The target is a PqqD family protein from Candidatus Thiomargarita nelsonii.

Target sequence: MKTNKPSRKSDILLQEIGNEVFLYDPSKGNLHVLNPTAILVWNQCDGEHTLTEIEENLRENFQVADEIELHSDVIEIVQNFTELGVLSNNEVING

Starting nanobody, numbered sequentially rather than by an antibody scheme: QVQLQESGGGLVQAGGSLRLSCAASGSISRGNDMGWYRQAPGKQREFVAISYFRILDYAGSVKGRFTISRDNAKNTVYLQMNSLEPEDTAVYYCNVIREGQRYWGQGTQVTVSA

Predicted complex (target, then binder):
């Protein structure tokens, strides 16, 4: 069974302002501030990483407070991007 | 809309410890990050630590010395700061991201003397 590989829309930009990072959606004029964890997930939404691979990258780069629920957390993070309308092909396979 | 109240700052000698607390006035879920930034005099505000879902992140300069934790039922985030050094001297700001906006507390001063 193939896993969904989330992919960001090509016109969504990361912008640094005052050492903070924002997603900018020019079609809607929206700015959304991202924390460093969300930035890493966003950068891996390149159409080439499964949710499992994103999870593994998070474990390599951050301290995970509860590994049992990390997969569900990754799903929710990606779903938040989906709800913002910044991902292409936005269905997330239920885990 | 969200009000944040920090506490626990103060003066401490190098090598010492402090524990910061920050309580939010509104309902905060695990999907709203809560964390800490700091600003030394004449510098830009910089990232210290964040708790977002079950994922923790730390600035490299504090990793291994600082521990962030949170109690979502109390809408509170904590920063345990150990092995403090003079370069940790700053105003420490609690923050949360809610609905795409970052909200800040008023800050608590941490001063580490040699």
């Amino acid at each position: 069974m193939k896993t969904n590989k989330p992919s960001r829309k090509s016109d969504i930009l990361l912008q640094e302002i005052g050492n903070e990072v924002f997603l900018y959606d020019p079609s809607k004029g929206n700015l959304h501030v991202l924390n460093p964890t969300a930035i890493l997930v966003w950068n891996q939404c390149d159409g080439e990483h499964t949710l499992t691979e994103i999870e593994e990258n998070l474990r390599e780069n951050f301290q995970v407070a509860d590994e049992i629920e990390l997969h569900s957390d990754v799903i929710e993070i990606v779903q938040n991007f989906t709800e913002l309308g910044v991902l292409s092909n936005n269905e997330v396979i239920n885990g | 809309q969200v009000q944040l109240q920090e506490s626990g700052g103060g003066l401490v000698q190098a090598g010492g410890s402090l524990r910061l607390s920050c309580a939010a006035s509104g309902s905060i879920s695990r999907g709203n990050d809560m964390g800490w930034y700091r600003q030394a005099p004449g510098k830009q505000r910089e990232f210290v630590a964040i708790s977002y879902f079950r994922i923790l992140d730390y600035a490299g300069s504090v990793k291994g010395r600082f521990t962030i934790s949170r109690d979502n039922a109390k809408n509170t985030v904590y920063l345990q700061m150990n092995s403090l050094e003079p370069e940790d001297t700053a105003v420490y700001y609690c923050n949360v991201i809610r609905e795409g906006q970052r909200y800040w507390g008023q800050g608590t001063q941490v001063t580490v003397s040699a």

Every structure and outcome here is computed rather than measured, so each statement about binding is a prediction drawn from a modeled interface.

The first step is Phe53Val, in the nanobody's CDR2, where the phenylalanine ring lies against Asp73, Glu76 and Ile77 of a target helix. The variant is a poorer predicted binder, so the starting design remains the incumbent, the best design so far. Valine reaches the same residues, but the surroundings shift: new hydrogen bonds appear, including one from binder Tyr52 to target Asn80, while binder Arg54 loses its backbone hydrogen bonds to target Ala65 and Asp73. A small side chain probably cannot seat the loop as the broad ring does.

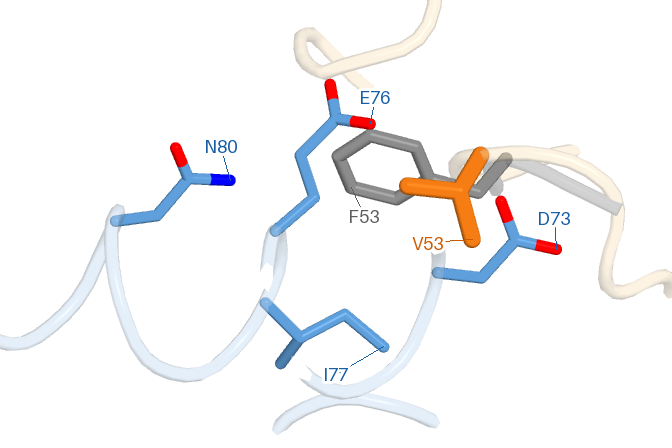
Phe53Val beside target Asp73, Glu76, Ile77 and Asn80, with the old side chain gray, the new one orange and target residues blue. The close-ups each come from a single predicted structure, whose polar contacts are dashed; the discussion ignores those that don't recur across predictions.

Arg30Asn replaces a CDR1 arginine that forms salt bridges with target Asp73 and Glu76. Predicted binding is about the same, and the incumbent stays. Asparagine makes no lasting contact with the target, so the salt bridges seem to add little, perhaps because water competes well for these charges.

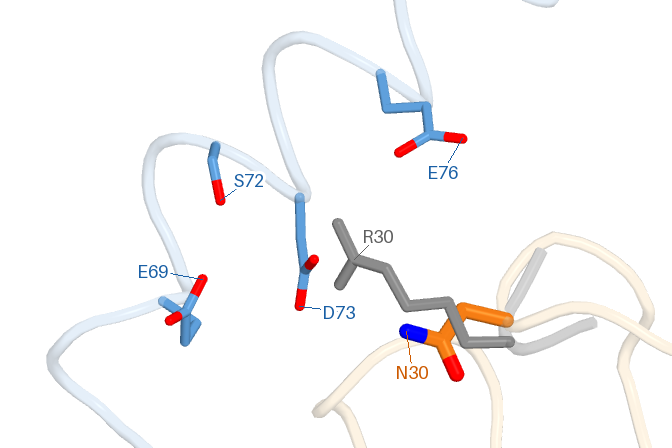
Arg30Asn with target Glu69, Ser72, Asp73 and Glu76.

Arg54Leu changes a CDR2 residue that forms salt bridges with target Asp66 and Glu69, touches Asp73, and hydrogen-bonds through its backbone to Ala65 and Asp73. The result is a far poorer predicted binder, whose position on the target is uncertain. A plausible reason is that leucine puts a greasy side chain among acidic groups, displacing their water without offering hydrogen bonds in return.

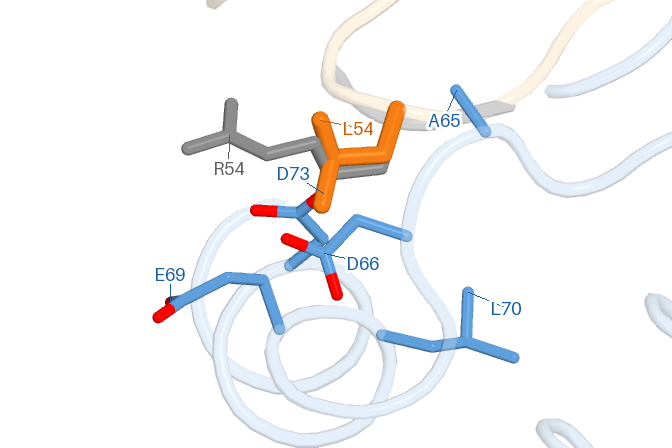
Arg54Leu with target Ala65, Asp66, Glu69, Leu70 and Asp73.

In CDR3, Arg102His replaces an arginine that rests against target Glu20 and Val33 and forms a salt bridge with the glutamate. This design is a much poorer predicted binder and cannot be placed reliably. Histidine is shorter and mostly uncharged at neutral pH, so it probably supplies neither the reach nor the charge that this site favors.

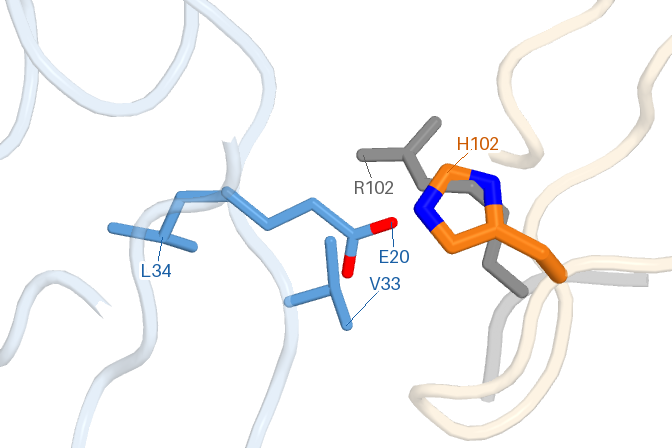
Arg102His with target Glu20, Val33 and Leu34.

Tyr52Asp alters the CDR2 tyrosine that lies across target Asn35, Thr37 and Ile77. It gives a poorer predicted binder, with no dependable binding geometry. Aspartate removes a broad ring and brings a negative charge toward an already acidic face, and either change could be responsible.

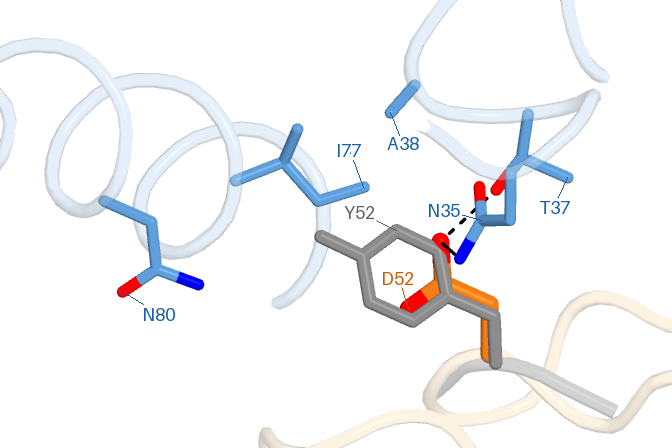
Tyr52Asp with target Asn35, Thr37, Ala38, Ile77 and Asn80.

Tyr52Gln puts a neutral amide in place of the same ring, again next to target Asn35, Thr37 and Ile77. The variant is a far poorer predicted binder, and its placement is also unresolved. Since glutamine carries no charge, the loss of the ring looks like the problem common to both substitutions.

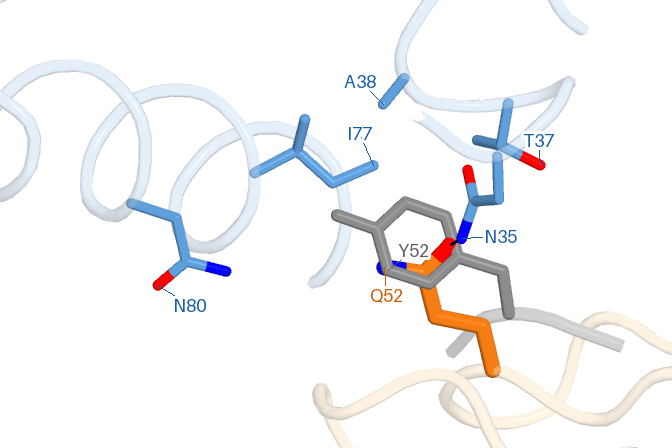
Tyr52Gln with target Asn35, Thr37, Ala38, Ile77 and Asn80.

Asp33Ala trims a CDR1 aspartate that touches and hydrogen-bonds to target Asn35. This is a better predicted binder, and it becomes the incumbent. Alanine still touches Asn35 without the hydrogen bond, while binder Arg54 loses some packing against target Asp73. The contacts alone do not explain the gain. Partly burying a carboxylate may cost more than its hydrogen bond repays, especially against a negatively charged target.

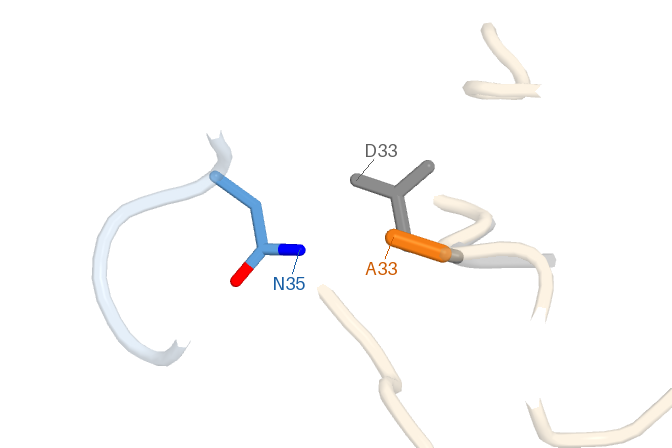
Asp33Ala with target Asn35.

On this new background, Phe53Met exchanges the ring that covers target Asp73, Glu76 and Ile77 for a flexible chain. A far poorer predicted binder results, although methionine touches the same residues. Reaching the same neighbors need not mean fitting them equally well, and a rigid, flat ring probably covers the helix more closely.

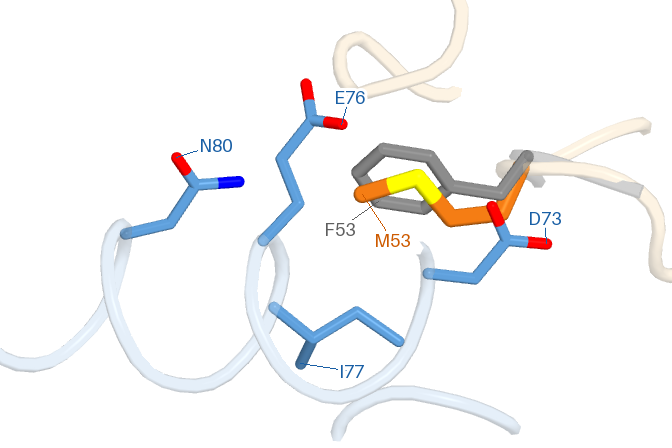
Phe53Met with target Asp73, Glu76, Ile77 and Asn80.

Ile97Val removes a single carbon from a CDR3 residue that, in the incumbent, touches target Val33 and Asn35. Small as the substitution is, the design is a much poorer predicted binder. Valine keeps the contact with Val33 but loses Asn35, while binder Arg54 regains its packing against target Asp73. Isoleucine's extra carbon likely fills space beside Asn35.

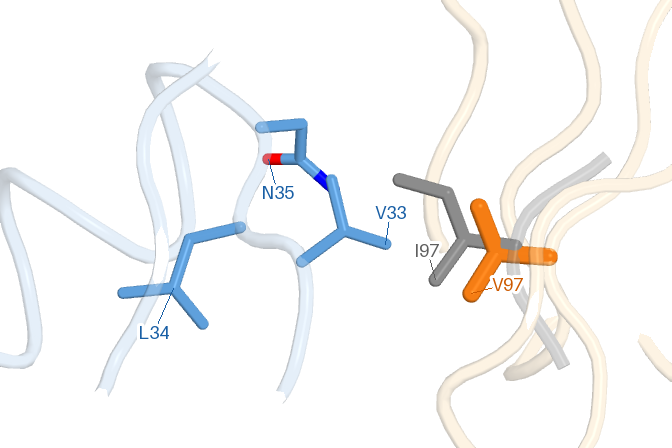
Ile97Val with target Val33, Leu34 and Asn35.

Phe53Ile places a branched aliphatic side chain where the ring meets target Asp73, Glu76 and Ile77. The variant is a far poorer predicted binder, and the modeling settles on no clear arrangement of the complex. Isoleucine is strongly hydrophobic, which suggests that this position needs a particular shape as well as nonpolar surface.

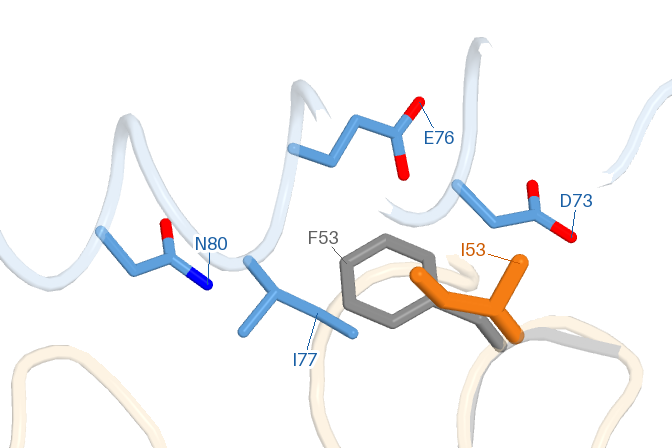
Phe53Ile with target Asp73, Glu76, Ile77 and Asn80.

Phe53Leu offers target Asp73, Glu76 and Ile77 a side chain that branches at the same carbon as phenylalanine. It too is a far poorer predicted binder, even with those contacts retained. Valine, methionine, isoleucine and leucine all fall short here, and the simplest inference is that the helix favors a broad aromatic face.

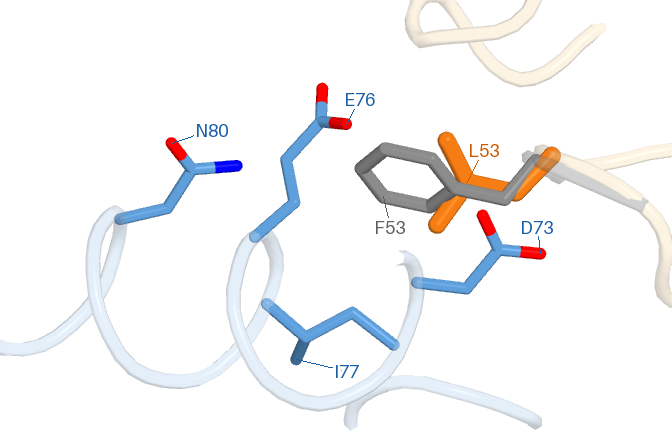
Phe53Leu with target Asp73, Glu76, Ile77 and Asn80.

Gly100Ala adds a methyl group to a CDR3 residue whose backbone hydrogen-bonds to the backbone of target Val33. The outcome is a poorer predicted binder. The hydrogen bond survives and alanine gains a contact with target His32, so no lost interaction accounts for the decline. The methyl may crowd the target strand, or the loop may need a backbone conformation that comes more easily to glycine.

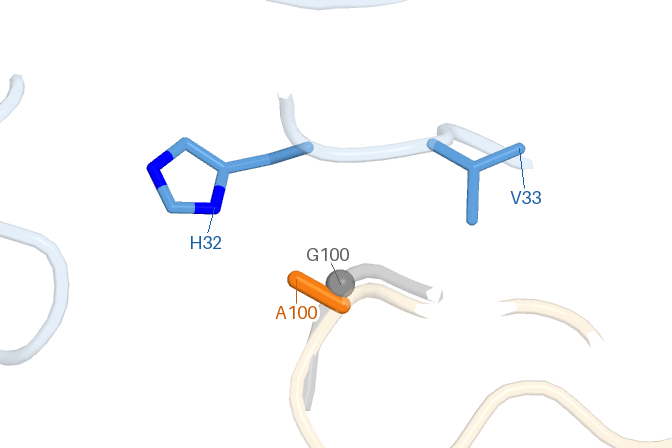
Gly100Ala with target His32 and Val33.

Arg54Ser shortens a CDR2 side chain whose contacts have shifted since the start. In the incumbent, the arginine touches target Ile68, hydrogen-bonds to the backbone of Glu69 and forms a salt bridge with Asp73. The variant is a far better predicted binder and takes over as incumbent, carrying Asp33Ala with it.

Serine touches target Asp66, pairs its backbone with that of Ala65, and hydrogen-bonds to Asp73 through both backbone and side chain. Elsewhere, binder Arg30 loses its salt bridge with target Glu76. A small polar residue probably lets the loop sit close while satisfying Asp73, which leucine's side chain cannot do. Positive charge is apparently dispensable here despite the acidic surroundings.

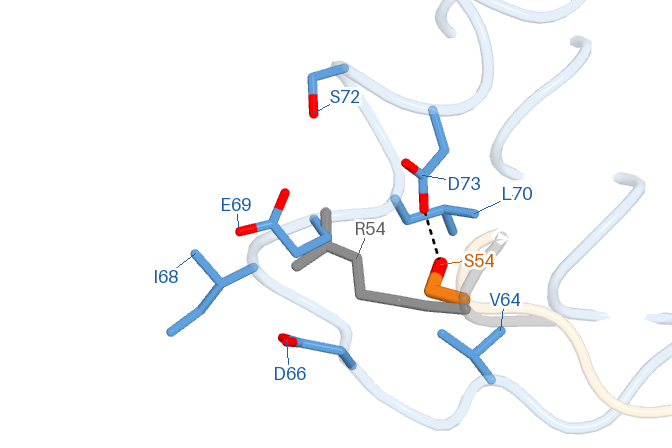
Arg54Ser with target Val64, Asp66, Ile68, Glu69, Leu70 and Asp73.

Leu56Asn changes a CDR2 leucine that lies against target Gln63 and Ala65 and shares a backbone hydrogen bond with Gln63. Against the new incumbent, it is a poorer predicted binder. Asparagine holds no persistent contact, binder Ser54 lets go of target Ala65 and Asp66, and binder Ile55 loses target Thr37. Leucine's nonpolar packing seems to hold this stretch of backbone against the target loop, so the damage spreads to its neighbors.

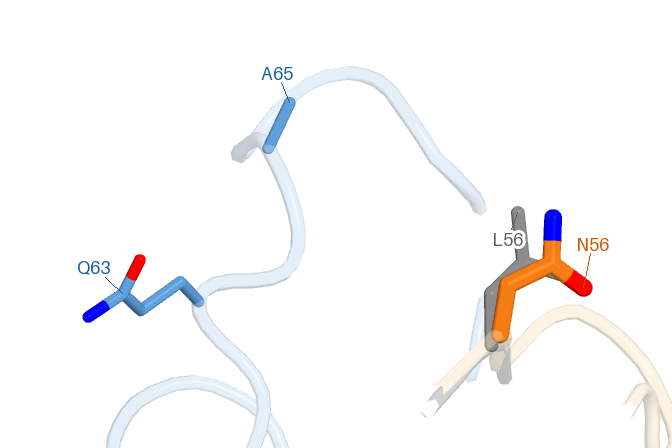
Leu56Asn with target Gln63 and Ala65.

Ile97Leu keeps the size of the CDR3 side chain touching target Val33 and Asn35 but moves its branch point. The design is a poorer predicted binder. Like valine, leucine retains Val33 and misses Asn35, suggesting that spanning both takes isoleucine's combination of length and branching.

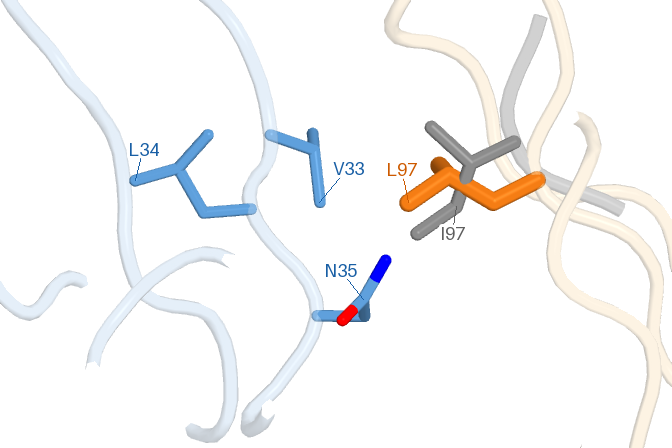
Ile97Leu with target Val33, Leu34 and Asn35.

Ile55Ser replaces the CDR2 isoleucine nestled among target Thr37, Leu58, Phe62 and Leu70. This makes a far poorer predicted binder, with no trustworthy placement on the target. Those residues form a largely hydrophobic pocket, and serine would presumably leave it mostly empty while bringing in a hydroxyl with few partners.

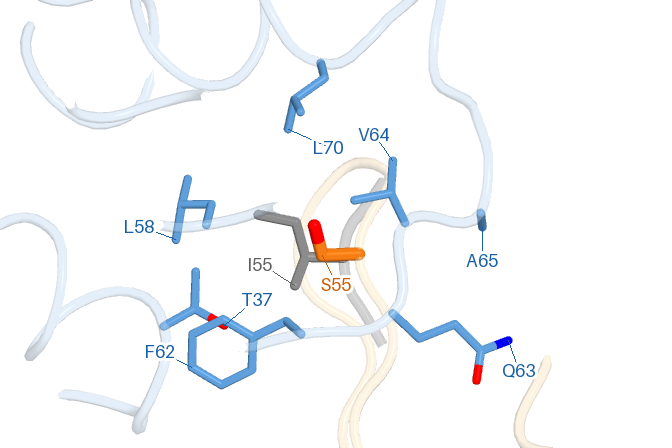
Ile55Ser, laid onto the earlier design's pose, with target Thr37, Leu58, Phe62 and Leu70.

Tyr52Leu substitutes an aliphatic side chain for the CDR2 ring, which now touches target Asn35, Thr37, Ala38 and Ile77. The variant is a much poorer predicted binder. Leucine keeps Thr37 and Ile77 but no longer meets Asn35 or Ala38. With charged, polar and nonpolar replacements all faring worse, the breadth of the tyrosine is probably what matters.

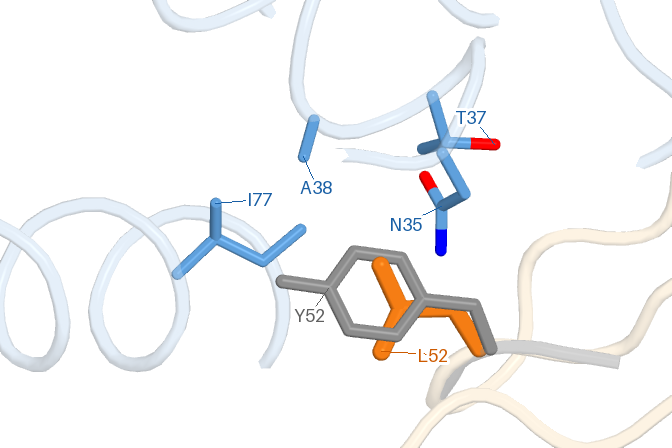
Tyr52Leu with target Asn35, Thr37, Ala38 and Ile77.

The best design overall carries Asp33Ala and Arg54Ser. It is a far better predicted binder than the starting nanobody, and its interface is modeled with confidence.

Final sequence: QVQLQESGGGLVQAGGSLRLSCAASGSISRGNAMGWYRQAPGKQREFVAISYFSILDYAGSVKGRFTISRDNAKNTVYLQMNSLEPEDTAVYYCNVIREGQRYWGQGTQVTVSA

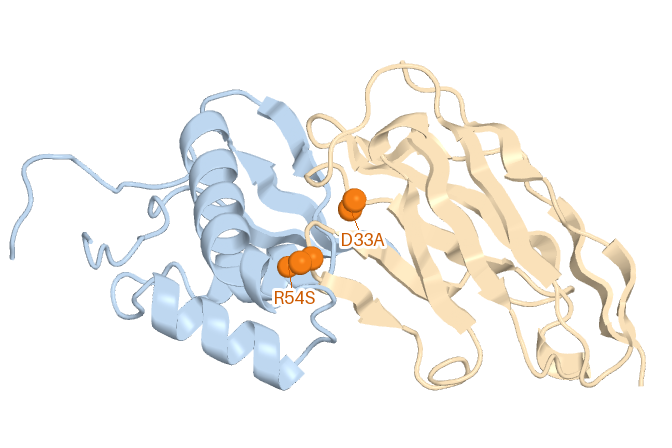
The whole final complex, with the target pale blue, the binder pale orange and the side chains that differ from the start as orange spheres.

The predictions favor a binder whose CDR2 fits this target closely. They call for broad aromatic rings at binder positions 52 and 53, with tyrosine spanning target Asn35, Thr37, Ala38 and Ile77 and phenylalanine lying along Asp73, Glu76 and Ile77. Binder position 54 does best with a small polar side chain that can hydrogen-bond to target Asp73. Binder Ile55 fills the pocket lined by target Leu58, Phe62 and Leu70, and binder Leu56 supports backbone pairing with the target loop around Gln63.

In CDR3, the predictions favor isoleucine at 97 against target Val33 and Asn35, glycine at 100 beside the target strand, and arginine at 102 for target Glu20. In CDR1, alanine is preferred to aspartate at 33, next to target Asn35, while position 30 tolerates the loss of its charge.

The changes to avoid, by these predictions, are removing either aromatic ring, putting small or polar residues at 55 or 56, placing leucine among the acids around 54, and treating valine or leucine as equivalent to isoleucine at 97. Although the target is acidic, salt bridges are an unreliable guide: of the nanobody's arginines at 30, 54 and 102, only the last appears to be needed.